# A nanobody against a Bacteroidota ABC transporter ATPase

A tryptophan on one of the target's helices, with a phenylalanine close by, gives this binding site an aromatic patch. The target is an ABC transporter ATPase from an unclassified Bacteroidota bacterium, possibly just one domain of it, and the binder is a 115-residue nanobody. All structures and binding outcomes here come from computation, not measurement.

Target sequence: MYAPFETMPANSKVWIYQSNRPFAEQELSAIENKLQNFVAGWTAHQADLKASFSIIDNYFIAIAVDESVNDASGCSVDKKVHFIKQLGNDLNIDFFDRMKVVVITDSGLLPVHVHKLNAEIENGKIHSNSLFYNTLVSNLNEFKAGWKVELQNSWPVQFINSELKSS

Starting nanobody: QVQLVESGGGLVQAGGSLRLSCAASGFTLNDYLVYWYRQAPGKEREWVAAISGGSSTTEYADSVKGRFTISRDNAKNTVYLQMNSLKPEDTAVYYCYVLGQRTYWGQGTQVTVSA

In silico complex, binder last:
């Protein structure tokens, strides 16, 4: 059962999928239609999930579930993962490369492999206080409170040498 | 209940092989990044291998490249570390680490490589 994304409660669960390339303008309608069809038919325990989606910055897909209506099951989560894999196959996109973070720079969005963060800080392309898109937020409250956060204040900090962190 | 259980550790002579397993229950691994870490006595934990979610993209620390292979079996919700050409400096407790919306560590499995 689809609901508009802006109407979803703050405690809704969210999953964010990061593309490995920007979506082309001509792809957006197809992506939206496929997401609409998936969310409208998405069930757990033979009942509808109250769910939504958002396409963000032509780079990310958010999927949300209001679990006050019906809980997502392991099976329903697997169906979502399968749908995102199939969408990626249709578009030649890898939505599951979690080893890369998308850093916001003056030159635009820069995907950086987590094991290359120190090198990119040392050469000045990014900084430990550069903003990135935290795709690991788990509910809409976290997402709306600010999922664009400093590298050093989020999970990427574990890959950054202590001498490179800002004070 | 969420659980990560490592297995397959043991004593092996230098040049030998071991295969470690990390089995997850209570959540699905296929959406998340999984690392193998190790910790030798008196040293900090260090990562040795990583595998991304559904793409099977892999990465290795320089000290284990060409000797270790990480793999994933999503049907069994399990990640493996094949360790070949083992050296005494590979002696450590090996941990499975899942980086998702929540982070999870396993209990660890001991690997001991005798000279």
């Amino acid at each position: 059962m689809y609901a508009p994304f802006e109407t979803m409660p703050a405690n809704s669960k969210v999953w964010i999928y990061q593309s490995n390339r920007p979506f082309a303008e001509q792809e957006l309608s197809a992506i939206e239609n496929k997401l609409q069809n998936f969310v409208a038919g998405w069930t757990a325990h033979q009942a509808d999930l109250k769910a939504s989606f958002s396409i963000i910055d032509n780079y990310f897909i958010a999927i949300a579930v209001d679990e006050s209506v019906n809980d997502a099951s392991g099976c329903s989560v697997d169906k979502k993962v399968h749908f995102i894999k199939q969408l990626g196959n249709d578009l030649n996109i890898d939505f599951f490369d979690r080893m890369k973070v998308v850093v916001i720079t003056d030159s635009g969005l820069l995907p950086v492999h987590v094991h290359k963060l120190n090198a990119e800080i040392e050469n000045g392309k990014i900084h430990s206080n550069s903003l990135f898109y935290n795709t690991l937020v788990s509910n809409l409250n976290e997402f709306k409170a600010g999922w664009k956060v400093e590298l050093q204040n989020s999970w990427p900090v574990q890959f950054i040498n202590s001498e490179l962190k800002s004070s | 209940q969420v659980q990560l259980v490592e297995s397959g550790g043991g004593l092996v002579q230098a040049g030998g092989s071991l295969r470690l397993s990390c089995a997850a229950s209570g959540f699905t691994l296929n959406d998340y990044l999984v690392y193998w870490y190790r910790q030798a006595p008196g040293k900090e934990r260090e990562w040795v291998a990583a595998i991304s979610g559904g793409s099977s993209t892999t990465e290795y620390a320089d000290s284990v490249k060409g000797r270790f292979t990480i793999s994933r079996d999503n049907a069994k919700n399990t990640v493996y570390l094949q360790m070949n050409s083992l050296k005494p400096e590979d002696t450590a407790v090996y941990y499975c680490y899942v980086l998702g919306q929540r982070t999870y560590w396993g209990q660890g499995t001991q690997v001991t490589v005798s000279a």

Residues are numbered sequentially along each chain, not by an antibody scheme. At the start, the binder's CDR1 meets target Y17, D78, V81, R98 and H115, and CDR2 lies beside target F96 to M99. CDR3 reaches target L136 and the helix bearing W155, Q158 and F159. Each candidate is built on the best design so far and compared with it.

## CDR3 and CDR2 beside the target's loops

The first candidate carries G100P in CDR3, which is strongly disfavored by the calculation. Binder G100 only grazes target L136, and with proline there the nanobody cannot be placed reliably. Glycine allows backbone angles that proline forbids, so the loop may need that freedom.

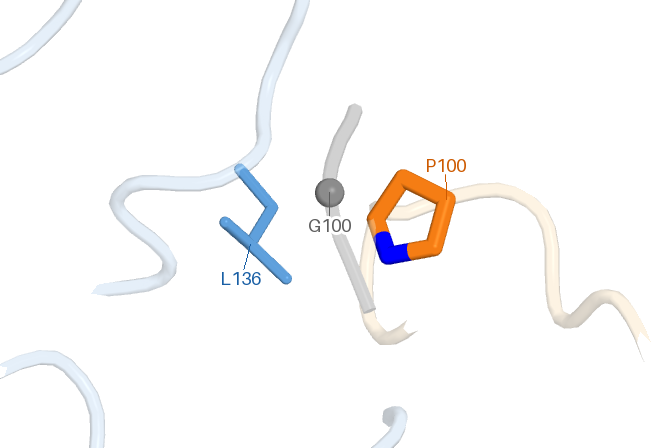
G100P beside target L136, with the old side chain in gray, the new one in orange and target residues in blue. Only one of the repeated predictions is pictured each time, with dashes for its possible hydrogen bonds; the description keeps to bonds found in a majority of the models.

Combining S52F in CDR2 with G100Q is expected to reduce affinity sharply. Binder S52 sits lightly against target F96 through M99, and G100 against L136, but the variant has no dependable binding mode. Either larger side chain could crowd the interface.

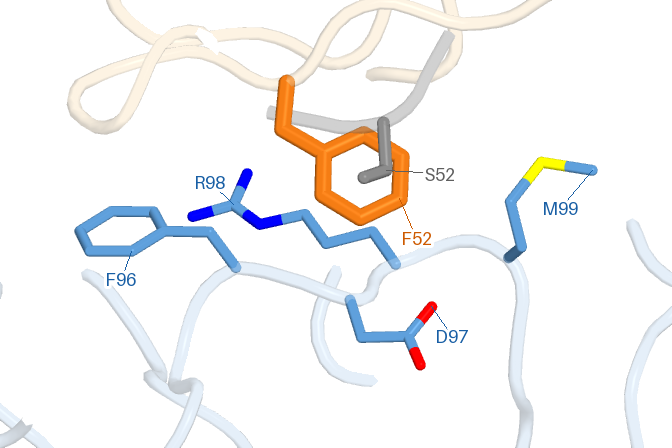
S52F with target F96, D97, R98 and M99.

L99I with T103Q, both in CDR3, is expected to enhance affinity. Binder L99 rests against target L136, W155 and F159, and isoleucine keeps the aromatic partners while giving up L136. Binder Q103 brushes W155, whereas threonine had no lasting contact. A branched hydrophobic side chain may fit the aromatic patch well, though neither substitution can be credited alone. Both are carried forward.

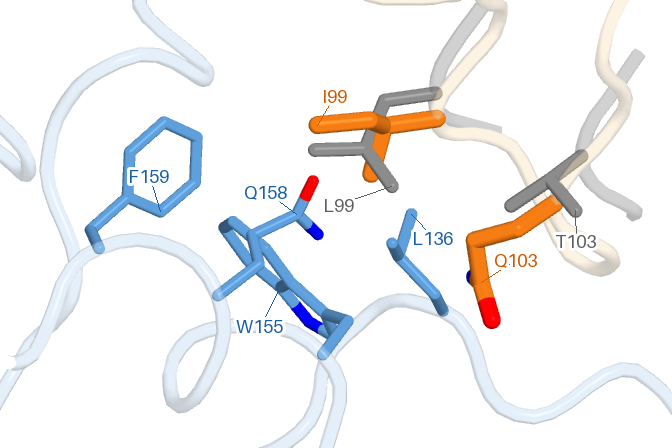
L99I and T103Q with target L136, W155, Q158 and F159.

The calculation weighs heavily against T58Y in CDR2 together with G100W. The original binder residues only skim target M99 and L136, respectively, and the variant finds no convincing placement. Tryptophan may be too much for the glycine position, although the tyrosine could contribute.

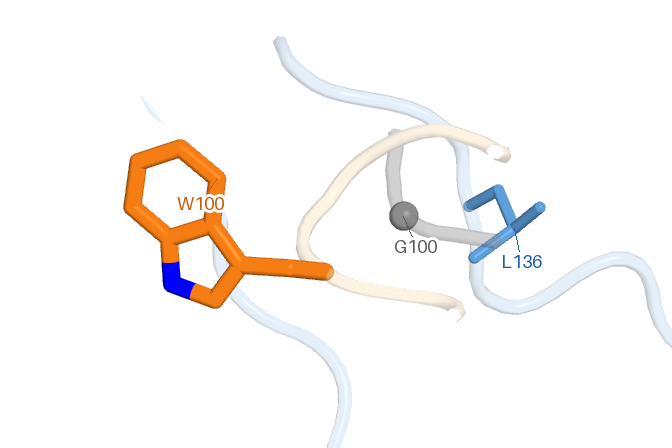
G100W next to target L136.

Q101N with R102T, in CDR3, is expected to hurt badly. Binder Q101 hydrogen-bonds to the backbone of target V14 and V137 and lies against L136 and S138. Asparagine, a carbon shorter, loses those bonds and retains only faint contacts, suggesting that the amide needs glutamine's reach. Neither residue at binder position 102 engages the target consistently. The salt bridge from binder D31 to target R98 also disappears.

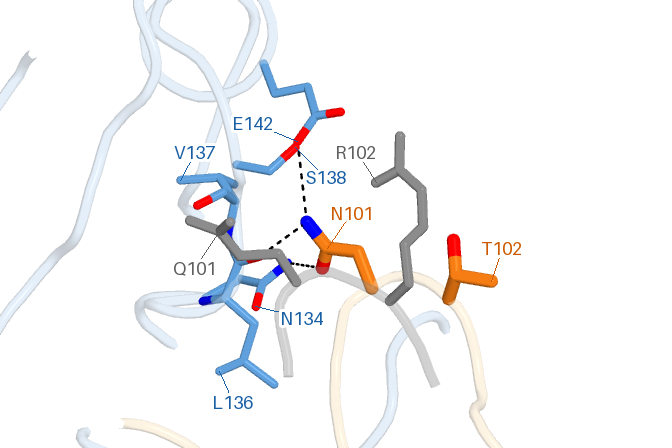
Q101N and R102T with target N134, L136, V137, S138 and E142, the old binder laid onto the new pose.

## The aromatic patch and the CDR2 edge

I99G on its own is expected to cause a large drop in affinity. It removes the binder side chain that leans on target W155 and F159, and the model no longer settles on a complex. Lost hydrophobic burial is a likely cause, perhaps along with a looser loop.

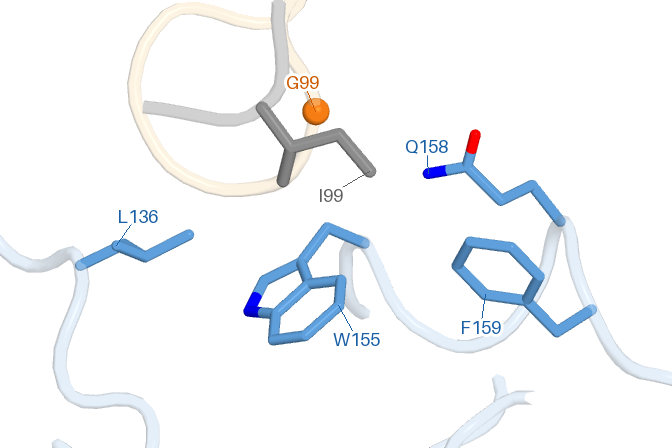
I99G with target L136, W155, Q158 and F159, the variant laid onto the earlier design's pose.

The single substitution S52T is favored by the calculation. In the best design so far, binder S52 hydrogen-bonds to the backbone of target F96 and R98 and touches M99. Threonine keeps the M99 contact but not those bonds. Meanwhile, binder N30 and D31 gain contact with target V81, and binder Y32 with target L136. The added methyl may shift the nanobody so that CDR1 seats better, a benefit the local contacts alone would not suggest. S52T is retained.

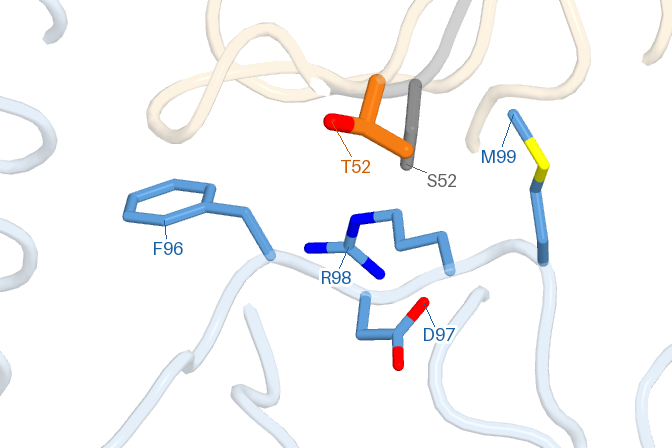
S52T with target F96, D97, R98 and M99.

G54Y with T58I, both in CDR2, leaves predicted affinity about the same. Binder G54 makes a backbone hydrogen bond to target K85, which tyrosine exchanges for packing against V81, K85 and F96. Binder position 58 stays disengaged. Binder T57 gains target M99 and binder Q103 gains W155, but binder N30 leaves V81 and D31 loses its hydrogen bond and packing with target Y17. Gains and losses seem to cancel, and the pair is not kept.

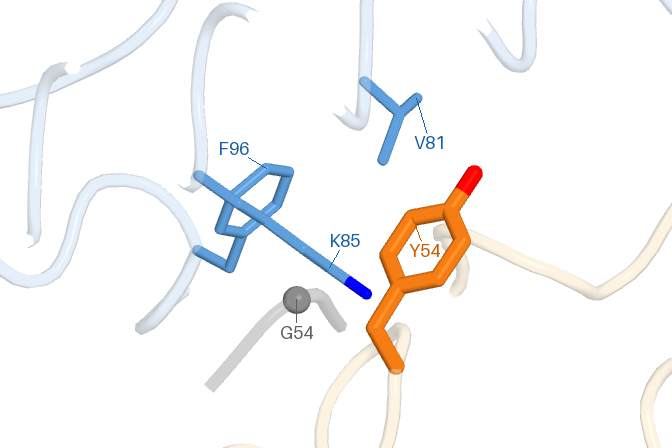
G54Y with target V81, K85 and F96.

## Around target H115

Y35I in CDR1, paired with G53L in CDR2, is strongly disfavored by the calculation. Binder Y35 hydrogen-bonds to target H115 and nestles against both H115 and F159, while isoleucine keeps only F159. Binder position 53 trades a slight touch of target F96 for a backbone bond to K85. Binder D31 gains F96 and Q103 gains W155, but the N30 contact with V81 and the D31 contacts with Y17 go. Losing the histidine plausibly matters, though the leucine may share responsibility.

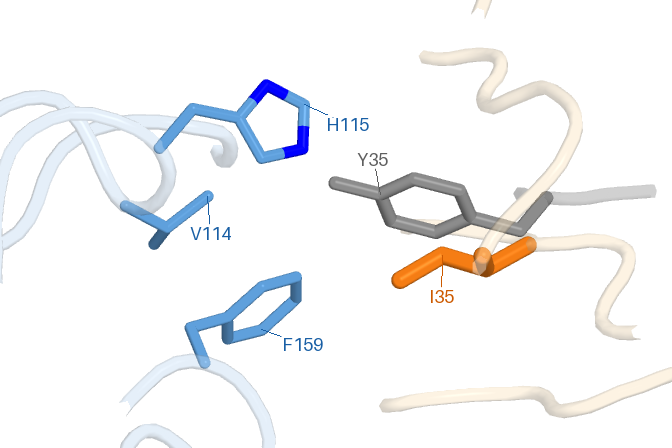
Y35I with target V114, H115 and F159.

Y35F with T57H in CDR2 is expected to hurt greatly. No trustworthy pose emerges. Phenylalanine keeps the ring but lacks the hydroxyl that bonds to target H115, while histidine adds bulk where binder T57 just grazes target D94 and M99. The hydroxyl may be important, but this pair does not isolate it.

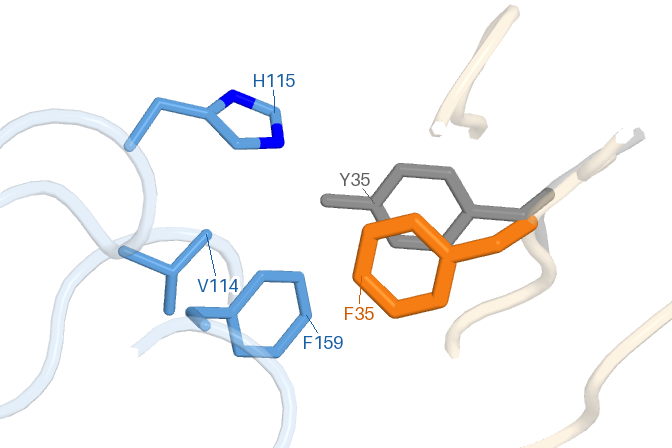
Y35F with target V114, H115 and F159.

## CDR3 along the W155 helix

Together, T52I and I99Y are expected to reduce affinity steeply. Binder T52 lies against target M99 and binder I99 against W155 and F159, but the variant's position is too uncertain to read contacts from. Isoleucine removes a hydroxyl in CDR2, and tyrosine may overfill the space beside the aromatic patch.

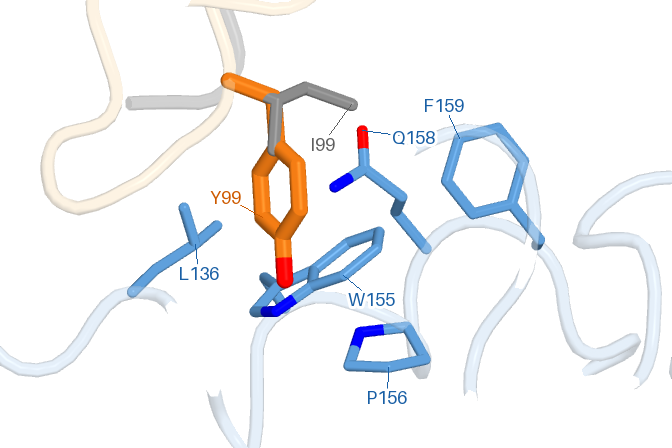
I99Y with target L136, W155, P156, Q158 and F159, the variant laid onto the earlier design's pose.

Y97R with G100Q in CDR3 is heavily disfavored by the calculation. Binder Y97 both hydrogen-bonds to and lies against target Q158, which the flexible arginine scarcely reaches. Binder Q100 merely brushes target L136 and W155. Binder Q101 loses its bond to the target V14 backbone and gains bonds to N134 and E142. Binder I99 also leaves target F159, and binder E59 loses its bond to H115. The loop appears displaced, and its new hydrogen bonds do not seem to compensate.

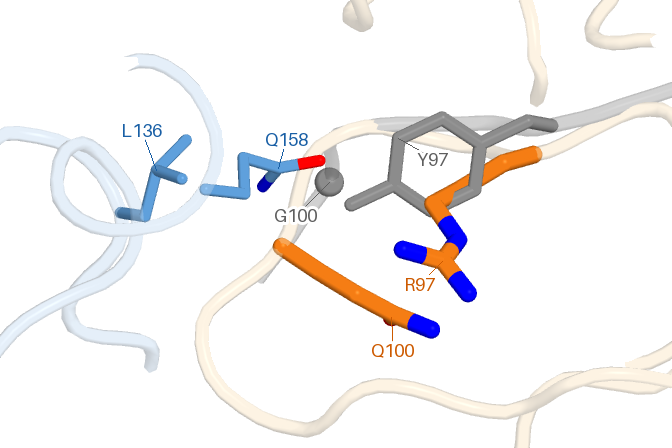
Y97R and G100Q with target L136 and Q158.

A large loss of affinity is expected from I99F with Q101G. The model cannot dock this variant with confidence. Glycine deletes the binder side chain that bonds to the backbone of target V14 and V137, and phenylalanine may be too bulky against W155 and F159. Either could suffice.

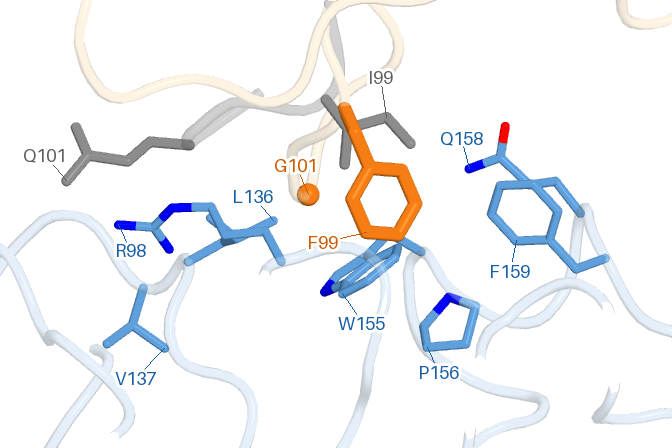
I99F and Q101G with target R98, L136, V137, W155, P156, Q158 and F159, the variant laid onto the earlier design's pose.

## CDR1 and CDR2 along the V81 helix

T28V with Y35V, both in CDR1, is expected to hurt. Binder position 28 keeps its contact with target V77 and adds G74, but V35 loses hold of both H115 and F159. Also lost are binder D31's salt bridge to target R98, T52's contact with M99 and E59's bond to H115. The missing tyrosine seems the likelier cause, although the contacts do not explain why this pair suffers less than the other Y35 variants.

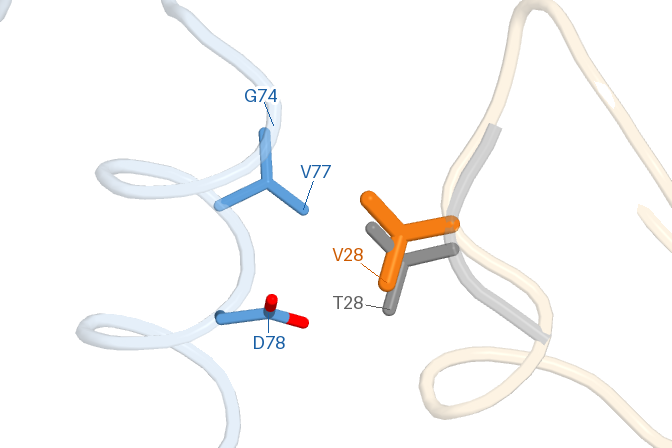
T28V with target G74, V77 and D78.

G54V alone is expected to make little difference. Like tyrosine, valine replaces the backbone bond to target K85 with packing against V81, K85 and F96. Binder E59 gains packing with target H115 and binder Q103 with W155, while binder N30 again loses V81 and D31 loses Y17. Filling this space appears to cost CDR1 about as much as it gains, so glycine stays.

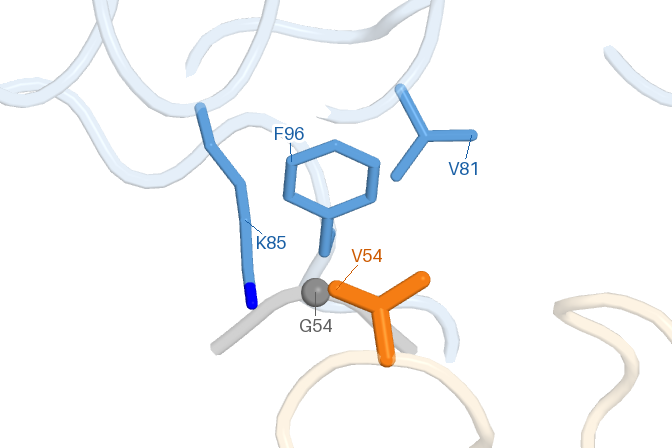
G54V with target V81, K85 and F96.

## What this target wants

The best design overall carries S52T, L99I and T103Q. It is strongly favored over the start by the calculation, and its interface is predicted with confidence.

Final nanobody: QVQLVESGGGLVQAGGSLRLSCAASGFTLNDYLVYWYRQAPGKEREWVAAITGGSSTTEYADSVKGRFTISRDNAKNTVYLQMNSLKPEDTAVYYCYVIGQRQYWGQGTQVTVSA

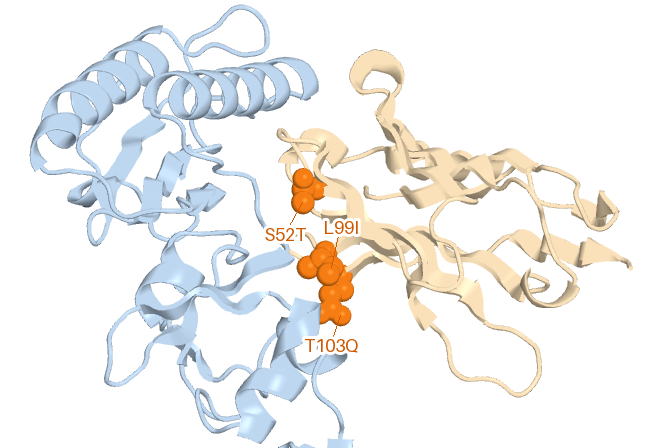
The final complex, with the target in pale blue, the binder in pale orange and side chains that differ from the start as orange spheres.

In CDR3, the predictions favor a medium-sized aliphatic side chain at binder position 99 against target W155 and F159, glycine at 100, and a glutamine at 101 long enough to reach the backbone of target V14 and V137. Binder Y97 supplies a ring and a hydrogen bond to target Q158.

Elsewhere, they favor tyrosine at binder position 35 against target H115 and F159, and a small threonine at 52 beside target M99. Two acidic binder residues, never substituted, complete the modelled polar network. D31 pairs with target K80 and R98 and bonds to Y17, while E59 bonds to target H113 and H115.

Hydrophobic bulk at binder position 54 is tolerated without predicted benefit. The calculations argue against replacing G100 or Y35, shortening Q101, enlarging position 52 beyond threonine, or putting glycine or an aromatic ring at 99. Only G100P and I99G show their cost in isolation, so the other warnings rest on paired substitutions.